# A nanobody interface on a PadR family regulator

A tryptophan, set on a strand beside a glycine-rich stretch and a helical surface, was the most distinctive residue of the site studied here. The target was a putative PadR family transcriptional regulator from Actinomycetes, possibly one domain of it, and the binder was a nanobody. All structures and effects on binding came from prediction, so they are plausible estimates rather than measurements.

Target sequence: MADQTWPGDWLRGPLVLAVMRILLDGPTYGYAIGTRLEEAGLGSIKGGTLYPLLSRLDASGLVVTQWEQGEGGPGRKYFELTPEGRADFAARSAQWCEFARLTTTFIGEAGS

Starting nanobody: QVKLEESGGGLVQAGGSLRLSCAASERTVVLLDMAWFRQAPGAEREFVAVITSTRLRTYYADSVKGRFTISRDNAKVTVYLQMNNLKREDTAVYFCAVEDPERGDGFNDKFGYWGQGTQVTVSS

In silico complex, binder last:
Amino acid sequence: MADQTWPGDWLRGPLVLAVMRILLDGPTYGYAIGTRLEEAGLGSIKGGTLYPLLSRLDASGLVVTQWEQGEGGPGRKYFELTPEGRADFAARSAQWCEFARLTTTFIGEAGS
Amino acid sequence: QVKLEESGGGLVQAGGSLRLSCAASERTVVLLDMAWFRQAPGAEREFVAVITSTRLRTYYADSVKGRFTISRDNAKVTVYLQMNNLKREDTAVYFCAVEDPERGDGFNDKFGYWGQGTQVTVSS
């Protein structure tokens, strides 16, 4: 389970929701998001996929990206879900869950 | 390939002002954080200012806070550093930098694209 590799086409849709789901638990860093995705069984998500996704969420107003204050300059870049992002997650996750339920049922009919 | 070109450096008397500009070759840079660093002779390169891509949040080194202002113009794919009340300690080569999404989360490692630098010299 933890070392699953999924087709990239399958992850494109739900990966955004998975990232936002992680951010519901509070602000965190890109490394920690990657770790949580892997622990959830979604595979090892590369920075070239994860950071552009976070940037698009920020541009849409769903995530805030900030540099933490460090000694002598900024520390790590961290990400936080906005109130708009929480609302968007609630709506889109409900929509995704229904889509996944219908799709799974329909595809499963071929196996019966 | 991202190319960065700084301009606006020069010689200025203490208390004076300069405005640095840095133009990027690729429009995709508007999606990335942009920063200024500086390096005095014999010193390590140090952070000066950073501006984020979307909300235009700004962060400054303590030594320049209140005197320097970073801004960006995404239509021109350009970042600026307005330097006021310049001091002799501000003398350095100033480098424009842009983040590389493939790098880690740490600020010192995040910037993968750099300009050639522009000299700023503050005379007493």

Residues are numbered sequentially along each chain, without an antibody numbering scheme. In the starting model, the target's Trp67 was surrounded by binder residues Asp33, Tyr59, Phe107, Lys110 and Phe111. The binder's Asp33 and Glu99 formed salt bridges with target Lys77, while CDR2 met target Asp58. Each step introduced a mutation into the template, the best design up to that point.

## CDR3 and the helical edge

The first step, G106D, replaced a CDR3 glycine that lay only loosely against the target's Trp67, Gly75 and Arg76. The variant underperformed the template in silico by a wide margin. No reliable binding arrangement emerged, despite the prospect of pairing aspartate with arginine. The loop may have needed the flexibility or compactness of glycine.

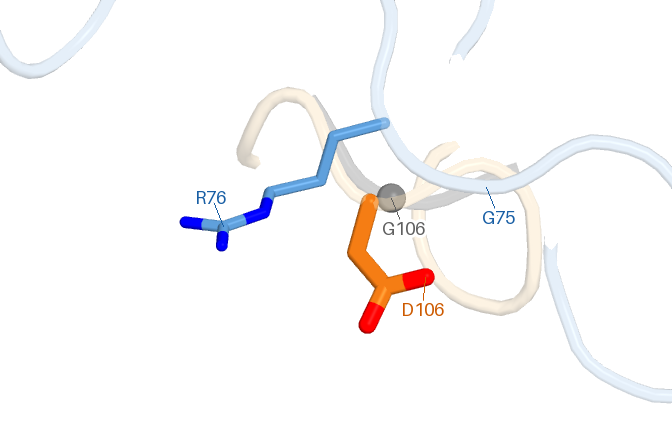
G106D near target Gly75 and Arg76, with the old residue in gray, the new side chain in orange and target residues in blue. Throughout, dashed lines are the polar contacts of just the one model drawn; the discussion ignores those that don't recur across predictions.

In CDR2, T54S removed a methyl group from a threonine that hydrogen-bonded to target Asp58 and rested against Asp58 and Ala59. This design outperformed the starting one in silico and became the template. Serine kept the hydrogen bond but gave up the packing. Binder Arg57 gained a hydrogen bond to target Gln66, although binder Arg55 lost its salt bridge with Asp58. The smaller side chain probably let the loop settle differently while retaining the useful hydroxyl.

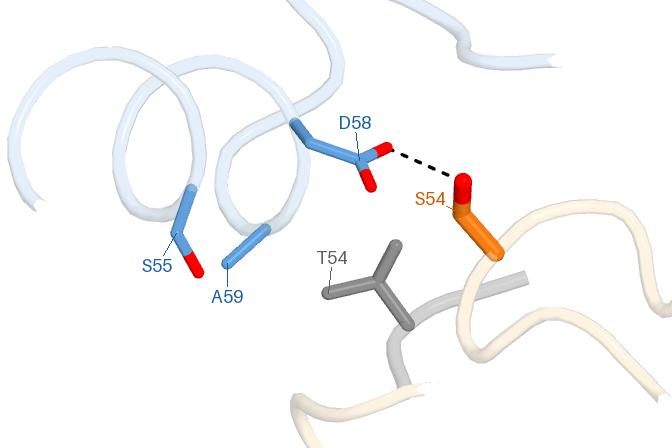
T54S beside target Ser55, Asp58 and Ala59.

N108F altered a CDR3 asparagine that had no persistent contact with the target. In silico, the mutant underperformed severely. Phenylalanine found no partner on the target either, and the bond between binder Arg57 and target Gln66 disappeared. The cost was presumably indirect, perhaps through a change in loop shape.

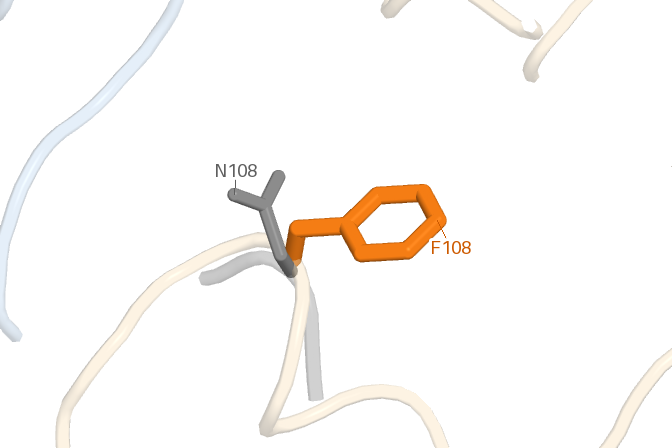
N108F, with no target residue close enough to be drawn.

G104L introduced a branched side chain at a CDR3 glycine that just brushed target Tyr51. It underperformed heavily in silico, and the complex could not be modelled with confidence. Leucine may have crowded the nearby helices or restricted the turn leading to binder Asp105, which held the target around Gly30, Tyr31 and Tyr51.

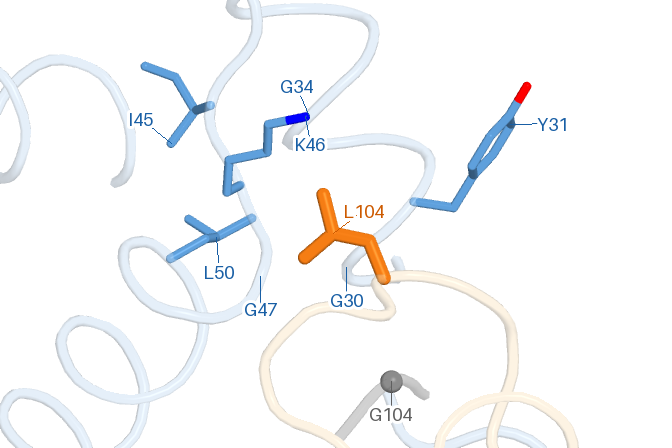
G104L among target Gly30, Tyr31, Gly34, Ile45, Lys46, Gly47 and Leu50.

## CDR1 and the flanks of CDR3

The CDR1 mutation L31F exchanged a leucine that, in the template, only grazed target Ala59. The variant outperformed the template in silico and replaced it, so subsequent steps carried T54S+L31F. The phenyl ring lay against Ala59, and binder Ser54 now also contacted target Val64 and hydrogen-bonded to the backbone of Thr65. The larger nonpolar side chain apparently bridged a gap to the helix and helped seat CDR2 along the strand.

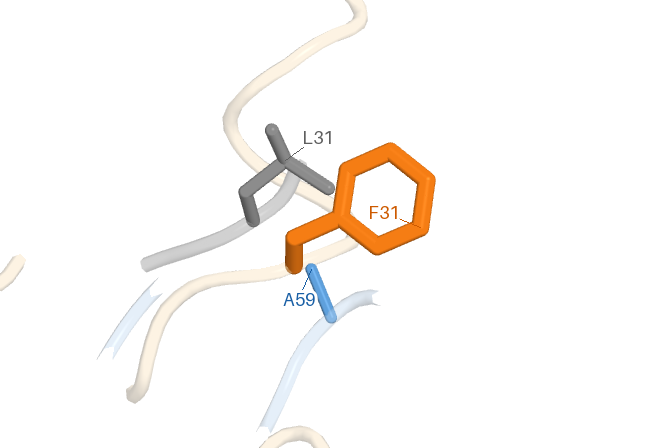
L31F next to target Ala59.

F107V shortened a CDR3 side chain that lay against target Trp67 and Pro74, at a position whose backbone hydrogen-bonded to that of Gly75. The design underperformed in silico. Valine preserved these contacts, but the binder shifted, separating its Phe31 from target Ala59 and its Phe47 from target Gly73. A broad aromatic face probably positioned the nanobody better against the tryptophan and proline rings.

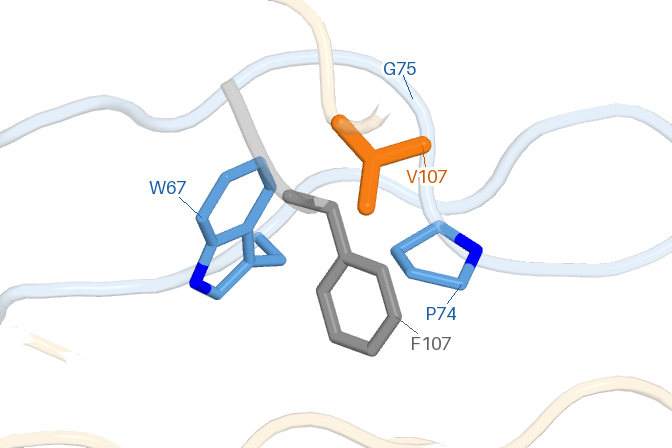
F107V with target Trp67, Pro74 and Gly75.

R103S removed the charge of a CDR3 arginine that made only marginal contact with target Tyr51. The template was retained, because this mutant underperformed it in silico. Serine was equally peripheral, yet binder Ser54 lost its hold on target Val64 and Thr65. The local contacts offered no explanation for that distant change.

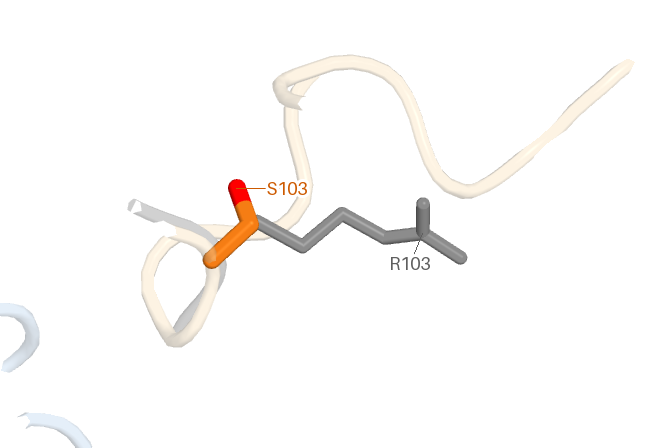
R103S, with no target residue near enough to appear.

R103E reversed the charge of the same arginine at the fringe of target Tyr51. It too underperformed in silico, with the contacts essentially unchanged. Since neutral and acidic replacements both fell short, arginine may have helped to balance the acidic residues of its own loop.

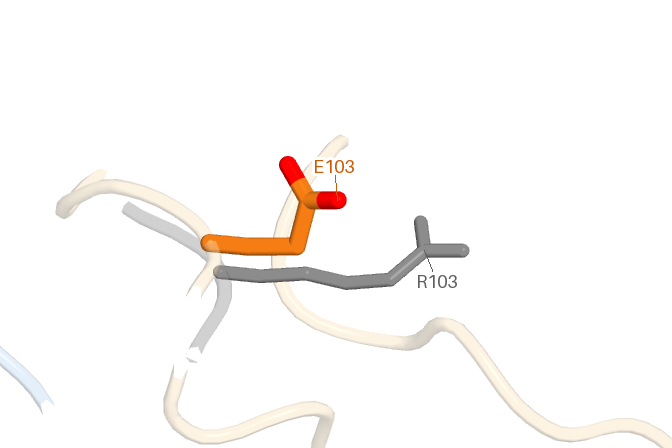
R103E, with no target residue within drawing range.

## CDR2 and the adjoining CDR3 surface

S54H placed an imidazole where the binder's serine hydrogen-bonded to target Asp58 and the Thr65 backbone and touched Val64. The variant underperformed drastically in silico, yielding no dependable model of the complex. Histidine can form hydrogen bonds, but its ring was probably too large for this space between helix and strand.

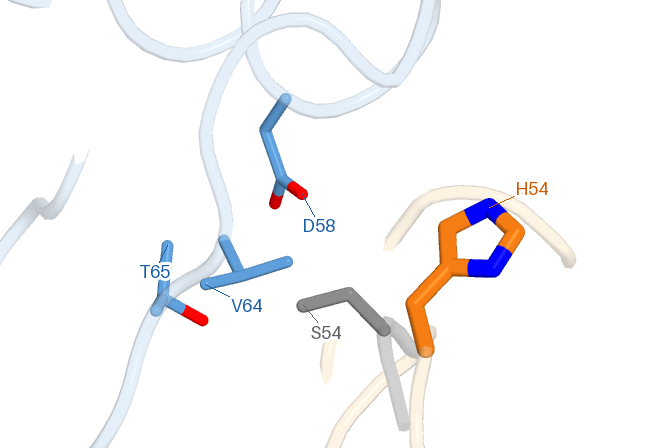
S54H laid onto the earlier design's pose, with target Asp58, Val64 and Thr65.

In CDR3, P101F replaced a proline resting on target Ser55. Here the design underperformed by a large margin in silico. Phenylalanine did reach target Gly47, Gly48, Tyr51 and Pro52, but binder Phe31 left Ala59 and binder Ser54 left Val64 and Thr65. The new packing seemed to come at the expense of the fit elsewhere, and the loop may also have missed the rigidity of proline.

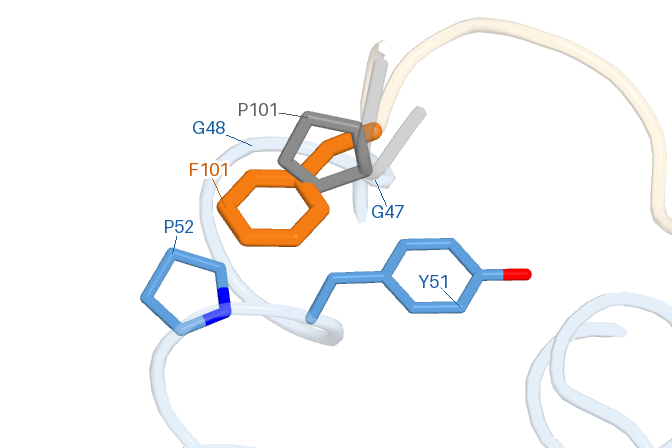
P101F with target Gly47, Gly48, Tyr51 and Pro52, the old binder laid onto the new pose.

Y59T removed a CDR2 tyrosine that both lay against target Trp67 and hydrogen-bonded to its backbone. In silico, this design underperformed the template. Threonine only skimmed target Gln66, Trp67, Gln69 and Pro74, and binder Asp33 came close to the like-charged target Asp58. Threonine had a hydroxyl, but presumably lacked the reach and flat surface that let tyrosine do both jobs.

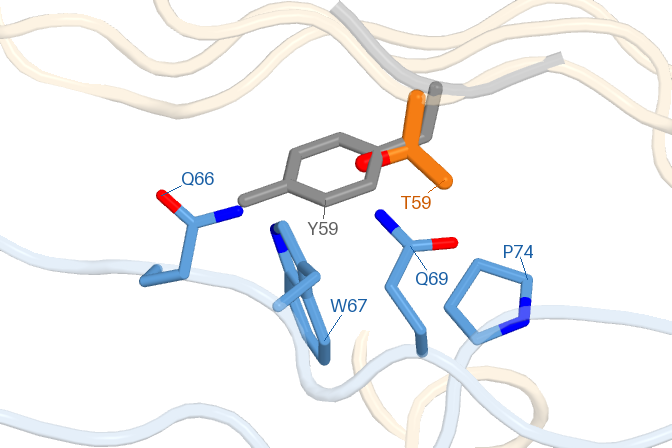
Y59T near target Gln66, Trp67, Gln69 and Pro74.

T52Q lengthened a CDR2 threonine in light contact with target Thr65 and Trp67. The mutant underperformed sharply in silico, and its placement on the target was uncertain. The light contact had evidently not meant spare room, as glutamine may have held the loop away from the strand.

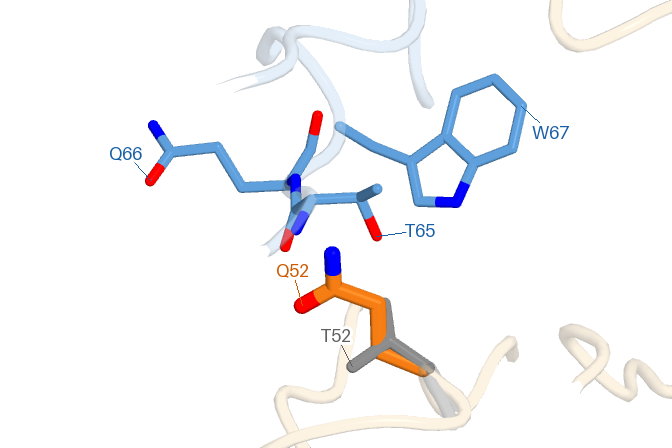
T52Q laid onto the earlier design's pose, with target Thr65, Gln66 and Trp67.

Y59R substituted a long cation for the tyrosine that engaged the side chain and backbone of target Trp67. This variant greatly underperformed in silico and gave no trustworthy bound structure. Arginine can stack on tryptophan, but together with the threonine result, the outcome suggested a need for the particular geometry of a rigid ring ending in a hydroxyl.

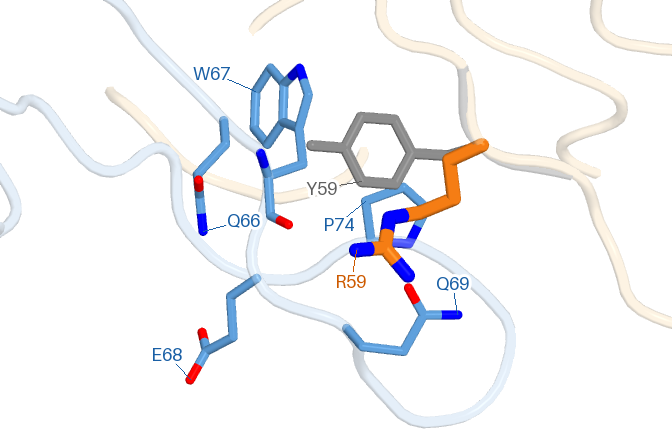
Y59R laid onto the earlier design's pose, with target Gln66, Trp67, Glu68, Gln69 and Pro74.

## Around the tryptophan and the neighboring helix

F107L put an aliphatic side chain in place of the ring that contacted target Trp67 and Pro74. It underperformed the template substantially in silico. Leucine kept both partners and the backbone bond to Gly75, but CDR2 lost hydrogen bonds to target Thr65 and Gln66. As with valine, hydrophobicity alone appeared insufficient. The contacts did not show why leucine fared worse than valine.

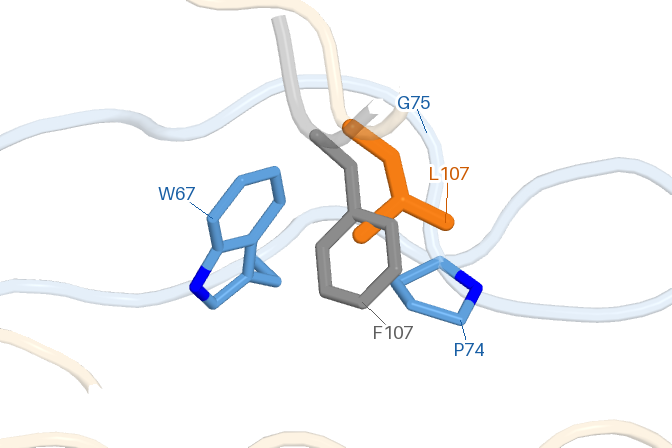
F107L with target Trp67, Pro74 and Gly75.

L32F enlarged a CDR1 leucine that scarcely reached target Ser55. The resulting design underperformed badly in silico. The ring made no lasting target contact, and binder Ser54 and Arg55 both drew away from target Val64. Unlike its neighbor at position 31, this phenylalanine may have disturbed the nanobody's own loop packing.

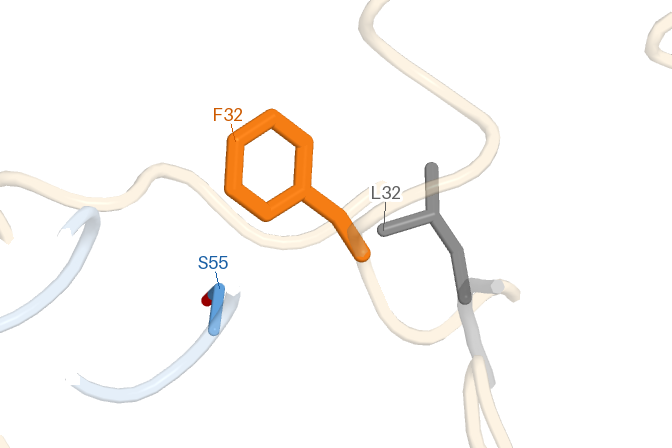
L32F near target Ser55.

S54I exchanged the serine contacting target Asp58, Val64 and Thr65 for a branched hydrocarbon. In silico, the variant underperformed by a wide margin, with no credible docked arrangement. Isoleucine added bulk and offered aspartate no hydrogen bond. Serine, threonine, histidine and isoleucine together pointed to a position that favored a hydroxyl on the smallest possible side chain.

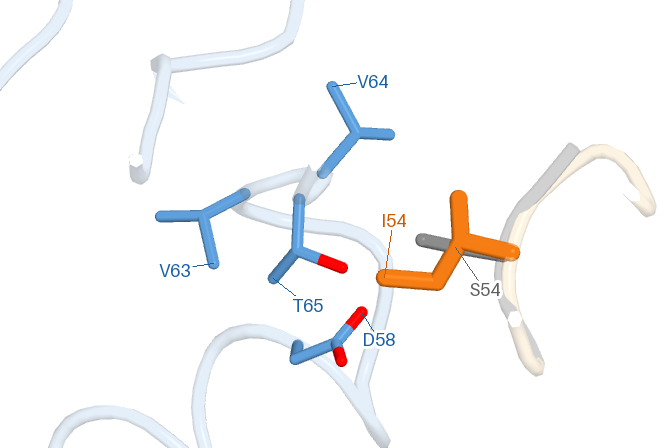
S54I laid onto the earlier design's pose, with target Asp58, Val63, Val64 and Thr65.

## The resulting interface

The best design overall was T54S+L31F. It far outperformed the starting nanobody in silico, although its interface was predicted with only moderate confidence.

Final nanobody: QVKLEESGGGLVQAGGSLRLSCAASERTVVFLDMAWFRQAPGAEREFVAVITSSRLRTYYADSVKGRFTISRDNAKVTVYLQMNNLKREDTAVYFCAVEDPERGDGFNDKFGYWGQGTQVTVSS

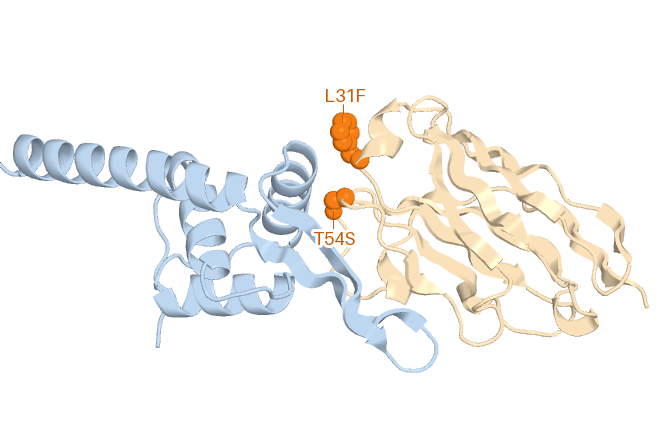
The final complex, with the target in pale blue, the binder in pale orange and the side chains that differ from the start as orange spheres.

The predictions favored aromatic residues around target Trp67: tyrosine at binder position 59, which also bonded to the strand backbone, and phenylalanine at 107, which also covered target Pro74. At the helical edge, they favored phenylalanine at 31 against target Ala59 and serine at 54 between target Asp58 and Thr65. The acidic binder residues Asp33 and Glu99 paired with target Lys77, and Asp105 held the region around target Gly30, Tyr31 and Tyr51, although these three binder positions were never varied.

The models also favored keeping the binder's Gly104, Gly106, Pro101, Arg103 and Asn108, probably for the shape and charge of CDR3. They argued against extra bulk at binder positions 32, 52 and 54, against aliphatic substitutes at 107, and against new contacts that pulled CDR2 away from the target's strand.